# Reworking a minibinder against a PadR regulator

The starting design is a 66-residue minibinder that rests its first and third helices against a PadR N-terminal domain-containing transcription regulator from Actinomycetes.

Target sequence: MSASSSLREPSYYILAALLDGPMHGYAIIKHAAQASQGRVNLAVGTLYGALDRLAGEGRVSVDREEIVEGRTRRYYRLTDLGRQALIAEASRMQHAAGVVFRRLATPIVGPA

Starting design: QAYNNYVRNAEDVAALIRAFRKEFGRGDEEFERIAAAFRRGELSPTESHNRLAAIFTALMLAKGEV

Predicted starting complex, target first:
Amino acid sequence: MSASSSLREPSYYILAALLDGPMHGYAIIKHAAQASQGRVNLAVGTLYGALDRLAGEGRVSVDREEIVEGRTRRYYRLTDLGRQALIAEASRMQHAAGVVFRRLATPIVGPA
Amino acid sequence: QAYNNYVRNAEDVAALIRAFRKEFGRGDEEFERIAAAFRRGELSPTESHNRLAAIFTALMLAKGEV
Repeated sequence: MSASSSLREPSYYILAALLDGPMHGYAIIKHAAQASQGRVNLAVGTLYGALDRLAGEGRVSVDREEIVEGRTRRYYRLTDLGRQALIAEASRMQHAAGVVFRRLATPIVGPA
Repeated sequence: QAYNNYVRNAEDVAALIRAFRKEFGRGDEEFERIAAAFRRGELSPTESHNRLAAIFTALMLAKGEV
């Protein structure tokens, strides 16, 4: 099994949405859309499928359920494993971006 | 577009099916028909995911949850 698989873009933004604490599904969808500048627009069913996969990988879990206006609201949280995966992917992307920008936009220390 | 950055494969369909059954069991006939067709190789992962996700979304919205 390859140890080098990266997070897929929707998973990255789902995990990122959970960095500051547990969120319910609607909040995750909104956060992911905003953070990705519209690139990640998850239908509700797609979100719950992605959460199931992430939970099976140990990267998220259900934090709590509460009743809001007579209906169950499920909050998800980032696990330690999920946080580690998110940070590793962010670091990988930062390095990858650097390969390009360092060559094309090498900082010029102040014009003389 | 955002959904173009999301490749549908068999694992995505399986995860969606598990999540749906966790919420609604196995009682939705149309959902189960499509899931079975996917398992038999009669529908692509992308087509299966799109149809199953639409049903899942509709049912979640009908019960007032996200």

The binder's first helix forms salt bridges with target Arg8, Asp52, Arg53 and Arg74. Its third helix covers target Val44, Gly45, Thr46 and Tyr48, while its N-terminal loop runs past target Glu9 and Pro10. Every structure and effect on binding here is a computed estimate, not a measurement.

1. Is predicted binding gained or reduced with valine in place of the binder's Phe56? Sharply reduced. The phenylalanine ring extends from the third helix onto target Gly45 and Tyr48, and with valine the binder has no reliable placement. Glycine leaves a helix surface open for a flat ring to cover, and valine is probably too short to do so. Phe56 stays.

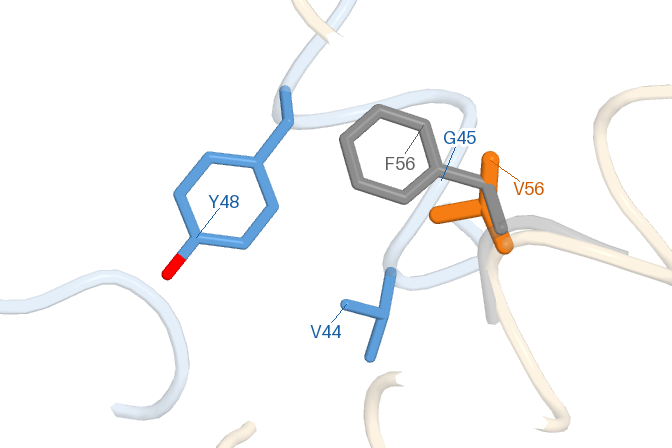
Valine (new, orange) in place of Phe56 (old, gray), overlaid on the earlier pose, with target Val44, Gly45 and Tyr48 in blue. Each close-up shows one of several predicted models, with close polar atoms joined by dashes; the discussion ignores those that don't recur across predictions.

2. Is modelled binding lower or higher with glutamine in place of the binder's Arg18? Lower. This first-helix arginine forms a salt bridge with target Asp52. Glutamine still touches the aspartate and hydrogen-bonds to it, but a neutral amide is probably a poorer partner for the charge. Other contacts also shift, with binder Ala19 leaving target Tyr48. Arg18 is kept.

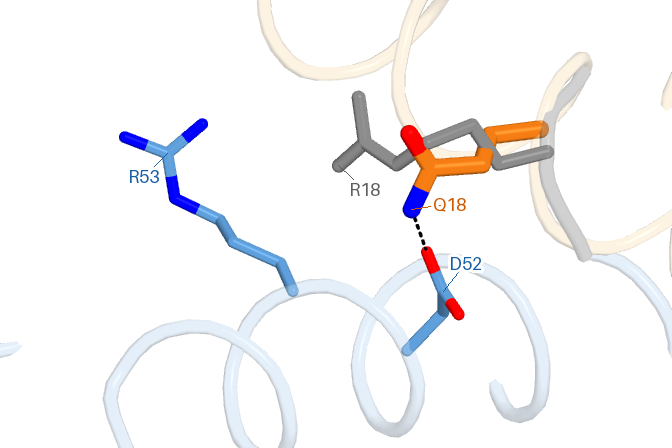
Glutamine in place of Arg18, with target Asp52 and Arg53.

3. In short, what is the expected effect of isoleucine in place of the binder's Phe56? It should greatly diminish binding. No convincing pose remains once the ring on target Gly45 and Tyr48 is gone. Isoleucine is hydrophobic and larger than valine, which suggests that shape matters as well as greasiness. The working design is unchanged.

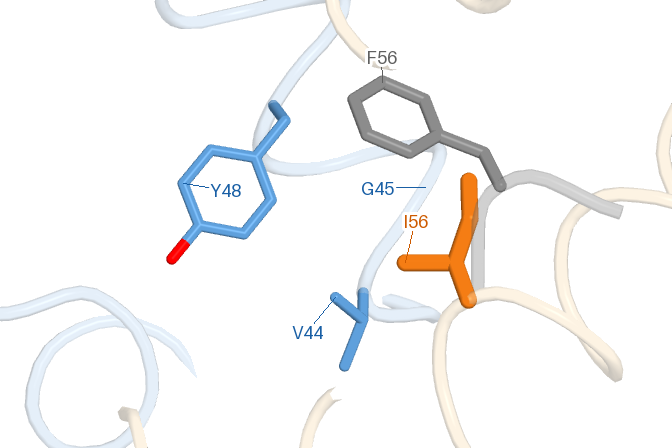
Isoleucine in place of Phe56, with target Val44, Gly45 and Tyr48.

4. Does tyrosine in place of the binder's Val7 leave predicted affinity as it was? No, it increases. In this N-terminal loop position, valine offers only a backbone hydrogen bond to target Arg8. Tyrosine lies against target Pro10, Thr46 and Ala50, while neighboring binder Tyr6 takes over the backbone bond. The larger side chain plausibly helps by covering more surface. Tyr7 joins the working design.

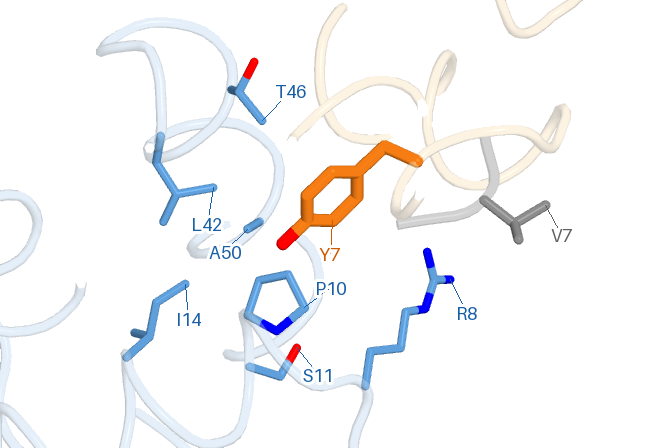
Tyrosine in place of Val7, with the old binder overlaid on the new pose near target Arg8, Pro10, Thr46 and Ala50.

5. Would a variant with aspartate in place of the binder's Tyr3 improve on the working design? Yes, an improvement is predicted. The loop tyrosine only grazes target Asn41, and aspartate makes no lasting contact. The benefit may be indirect, since binder Tyr7 now touches target Arg8 and hydrogen-bonds to target Ser11. Asp3 is carried forward.

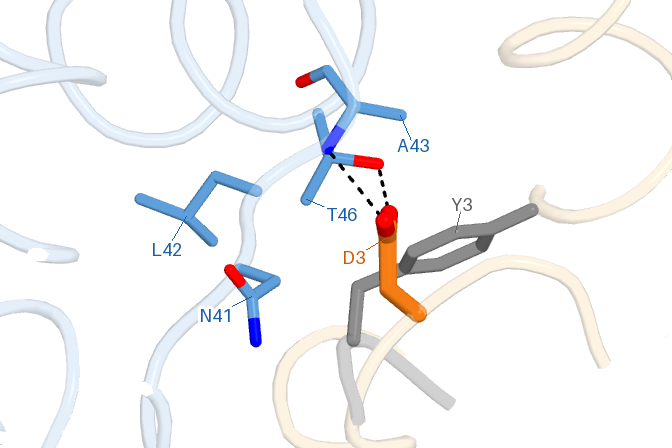
Aspartate in place of Tyr3, with target Asn41, Leu42, Ala43 and Thr46.

6. Would you expect tyrosines in place of the binder's Asn4 and Arg8, plus arginines in place of its Ala10 and Glu23, to help it engage the target? Yes, they should help. Loop residue 4 trades a hydrogen bond to the backbone of target Arg39 for one to Glu9, and nestles against target Glu9, Pro10, Arg39 and Val40. In the first helix, Arg23 gives up glutamate's salt bridge and puts a like charge near target Arg74, but leans on target Tyr48 and hydrogen-bonds to Tyr76. Binder Tyr8 just brushes target Thr46, and Arg10 has no steady partner. No single substitution can take the credit, and all four are kept.

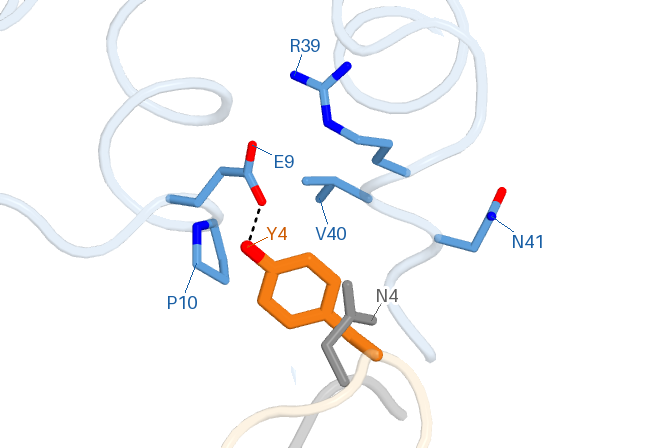
Tyrosine in place of Asn4, with target Glu9, Pro10, Arg39 and Val40.

7. Is computed binding gained or reduced with tyrosine in place of the binder's Phe56? Greatly reduced. The ring still sits on target Gly45 and Tyr48, but binder Arg23 loses its hold on target Tyr48 and Tyr76, and binder Met60 loses its backbone hydrogen bond to target Arg71. The added hydroxyl may be hard to accommodate without disturbing nearby contacts. Phenylalanine remains.

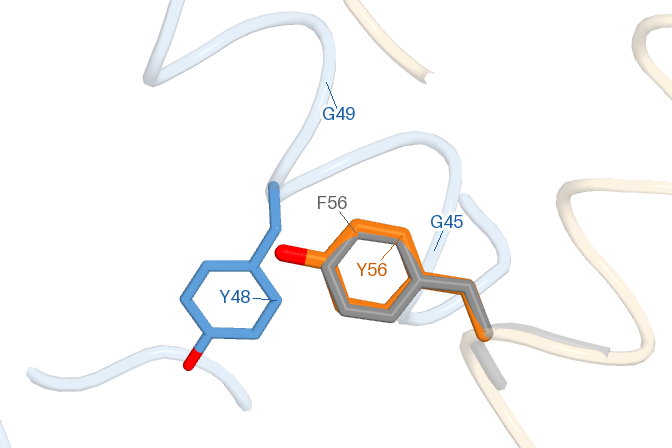
Tyrosine in place of Phe56, with target Gly45, Tyr48 and Gly49.

8. Is predicted binding lower or higher when the binder has isoleucine in place of Tyr4, serine in place of Asn9, leucine in place of Ala15 and phenylalanine in place of Glu65? Much lower. The variant has no dependable pose. Its new side chains cannot make Tyr4's hydrogen bond to target Glu9 or Glu65's salt bridge from the C-terminal loop to target Arg74, and leucine may crowd target Arg53. Any of these could contribute, and the set is dropped.

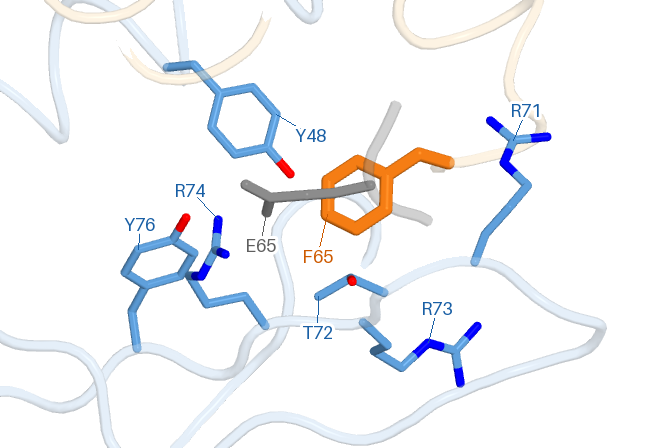
Phenylalanine in place of Glu65, overlaid on the earlier pose, with target Tyr48, Arg74 and Tyr76.

9. Briefly, what is the expected effect of tyrosines in place of the binder's Phe38 and Lys63? They should enhance binding. Position 38, in the second helix, has no stable target contact before or after, and position 63, in the third, only skims target Arg71 either way. Binder Glu11 even loses its salt bridge to target Arg53. The contacts do not explain the gain, but both tyrosines enter the working design.

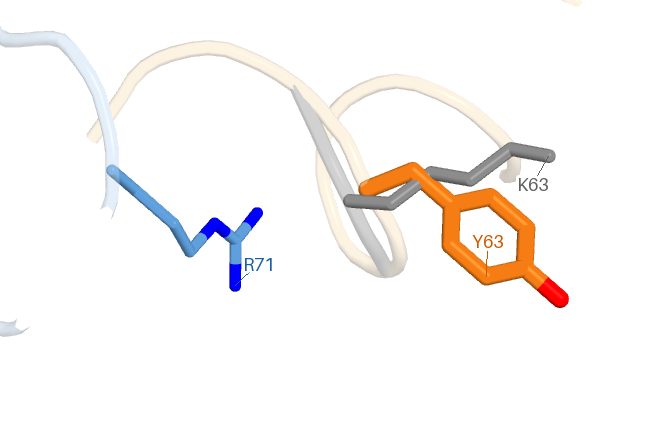
Tyrosine in place of Lys63, with target Arg71.

10. Do proline in place of the binder's Arg18 and glycine in place of its Ala19 leave modelled affinity intact? No, it drops steeply. Both original residues touch target Asp52, and the variant cannot be placed with confidence. Besides removing a salt bridge, the pair probably destabilizes the first helix, since proline interrupts backbone hydrogen bonding and glycine adds flexibility. Neither is kept.

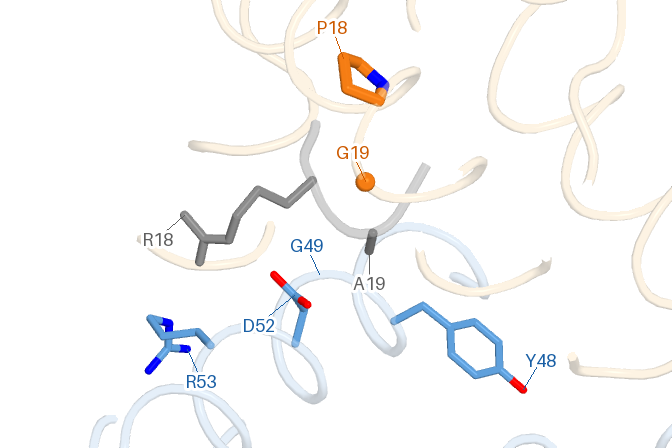
Proline in place of Arg18 and glycine in place of Ala19, with target Tyr48, Gly49, Asp52 and Arg53.

11. Would a variant with leucine in place of the binder's Asp12 improve on the working design? No, a large setback is predicted. This first-helix aspartate forms salt bridges with target Arg8 and Arg53, and with leucine no clear pose emerges. A hydrocarbon side chain presumably leaves those positive charges poorly compensated. Asp12 stays.

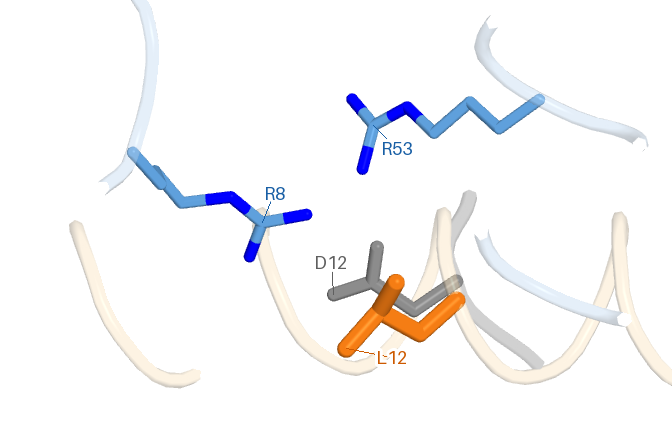
Leucine in place of Asp12, overlaid on the earlier pose, with target Arg8 and Arg53.

12. Would you expect leucine in place of the binder's Glu65 to help it engage the target? No, it should hinder engagement severely. Glutamate hydrogen-bonds to target Tyr48, rests against Thr72 and pairs with Arg74's charge, whereas leucine hardly reaches Tyr48 and Thr72. Binder Arg23 and Met60 also lose hydrogen bonds, suggesting that the glutamate anchors this end of the interface. Glu65 is retained.

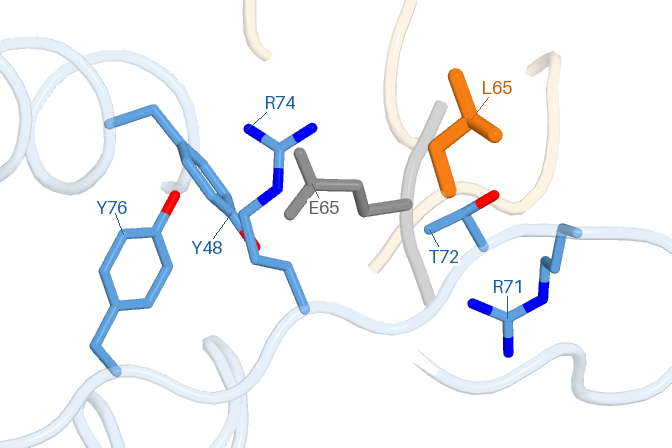
Leucine in place of Glu65, with target Tyr48, Thr72 and Arg74.

13. Is predicted binding gained or reduced when the binder has phenylalanines in place of Tyr4, Leu16 and Tyr63, and aspartate in place of Ala19? Heavily reduced. No trustworthy pose is left to inspect. In the working design, Ala19 touches target Asp52, which could repel an aspartate, and Leu16 sits near target Gly45 and Gly49, where a ring might not fit. These effects cannot be separated from the loss of the tyrosine hydroxyls. None of the four is adopted.

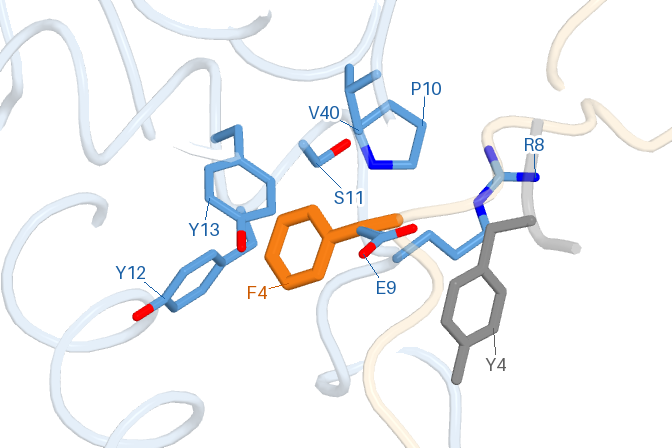
Phenylalanine in place of Tyr4, overlaid on the earlier pose, with target Glu9, Pro10 and Val40.

14. Is computed binding lower or higher when the binder has glutamates in place of Tyr4 and Arg18, aspartate in place of Asn9 and leucine in place of Val66? Far lower. Residue 4 leaves target Glu9 and Pro10, and residue 18 now faces target Asp52 with a like charge. Both are plausible causes, though neither is tested alone. Residue 9 exchanges a hydrogen bond to target Arg53 for a salt bridge to target Arg8, and the terminal leucine keeps most of valine's contacts. The working design stands.

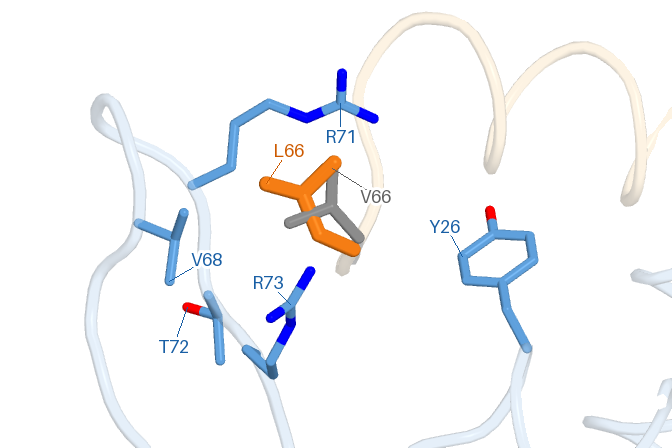
Leucine in place of Val66, with target Val68, Arg71, Thr72 and Arg73.

15. What is the expected effect of threonine in place of the binder's Ala15? It should greatly diminish binding. Alanine tucks against target Asp52 and Arg53, while threonine holds no steady contact. The pose shifts, separating binder Arg18 from target Asp52 and breaking binder Asn9's hydrogen bond to target Arg53. A branched side chain may not fit where the first helix approaches so closely. Ala15 stays.

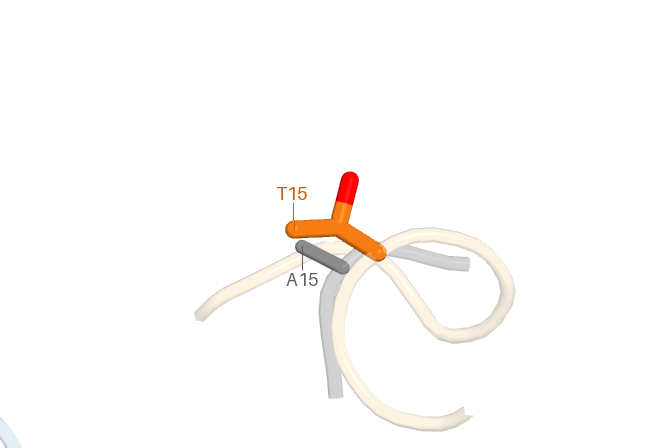
Threonine in place of Ala15, with the old binder overlaid on the new pose.

16. Do asparagine in place of the binder's Asp12 and leucine in place of its Ala19 leave predicted affinity intact? No, it falls a long way. The binder's placement becomes uncertain. Asparagine has roughly aspartate's shape but lacks the charge that pairs with target Arg8 and Arg53, while leucine adds bulk beside target Asp52. Either or both could be responsible, and neither is carried forward.

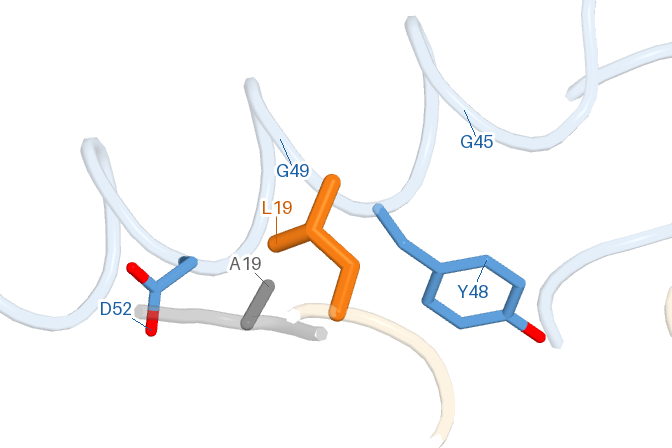
Leucine in place of Ala19, with target Tyr48, Gly49 and Asp52.

The best design overall comes from round 9: QADYNYYYNREDVAALIRAFRKRFGRGDEEFERIAAAYRRGELSPTESHNRLAAIFTALMLAYGEV

It differs from the start at Asp3, Tyr4, Tyr7, Tyr8, Arg10, Arg23, Tyr38 and Tyr63. It is predicted to bind far better, with a confidently modelled interface.

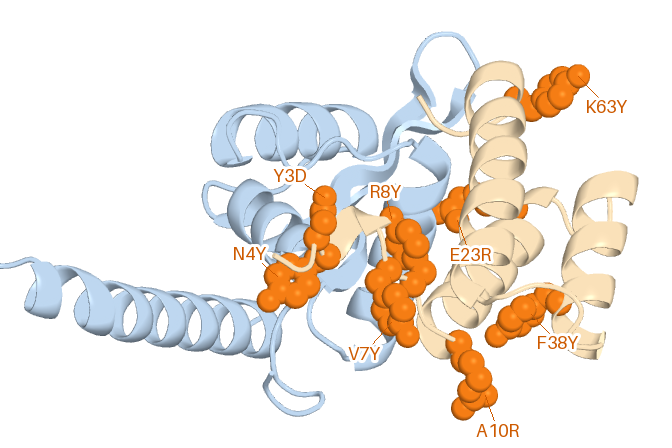
The final complex, with the target in pale blue, the binder in pale orange and side chains that differ from the start as orange spheres.

So what does this target want from a binder? The predictions favor a first helix that complements its charges, with aspartate at binder position 12 for target Arg8 and Arg53, and a positive side chain at 18, backed by binder Lys22, for target Asp52. Alanine appears to suit binder positions 15 and 19, although 19 is only ever changed alongside other residues. On the third helix, they favor phenylalanine at 56 over target Gly45 and Tyr48, with the untested binder Thr57 and Met60 covering target Val44.

At the binder's ends, the predictions favor glutamate at 65 for target Tyr48 and Arg74, and a tyrosine-rich N-terminal loop near target Glu9, Pro10 and Thr46. Tyr7 is the only one of those added tyrosines tested alone, though Tyr4 and Tyr8 make the contacts in the final model. The substitutions to avoid, by these predictions, are those that remove or reverse the charges at 12, 18 and 65, add bulk at 15, put helix breakers at 18 and 19, or give position 56 a branched aliphatic side chain or a hydroxyl.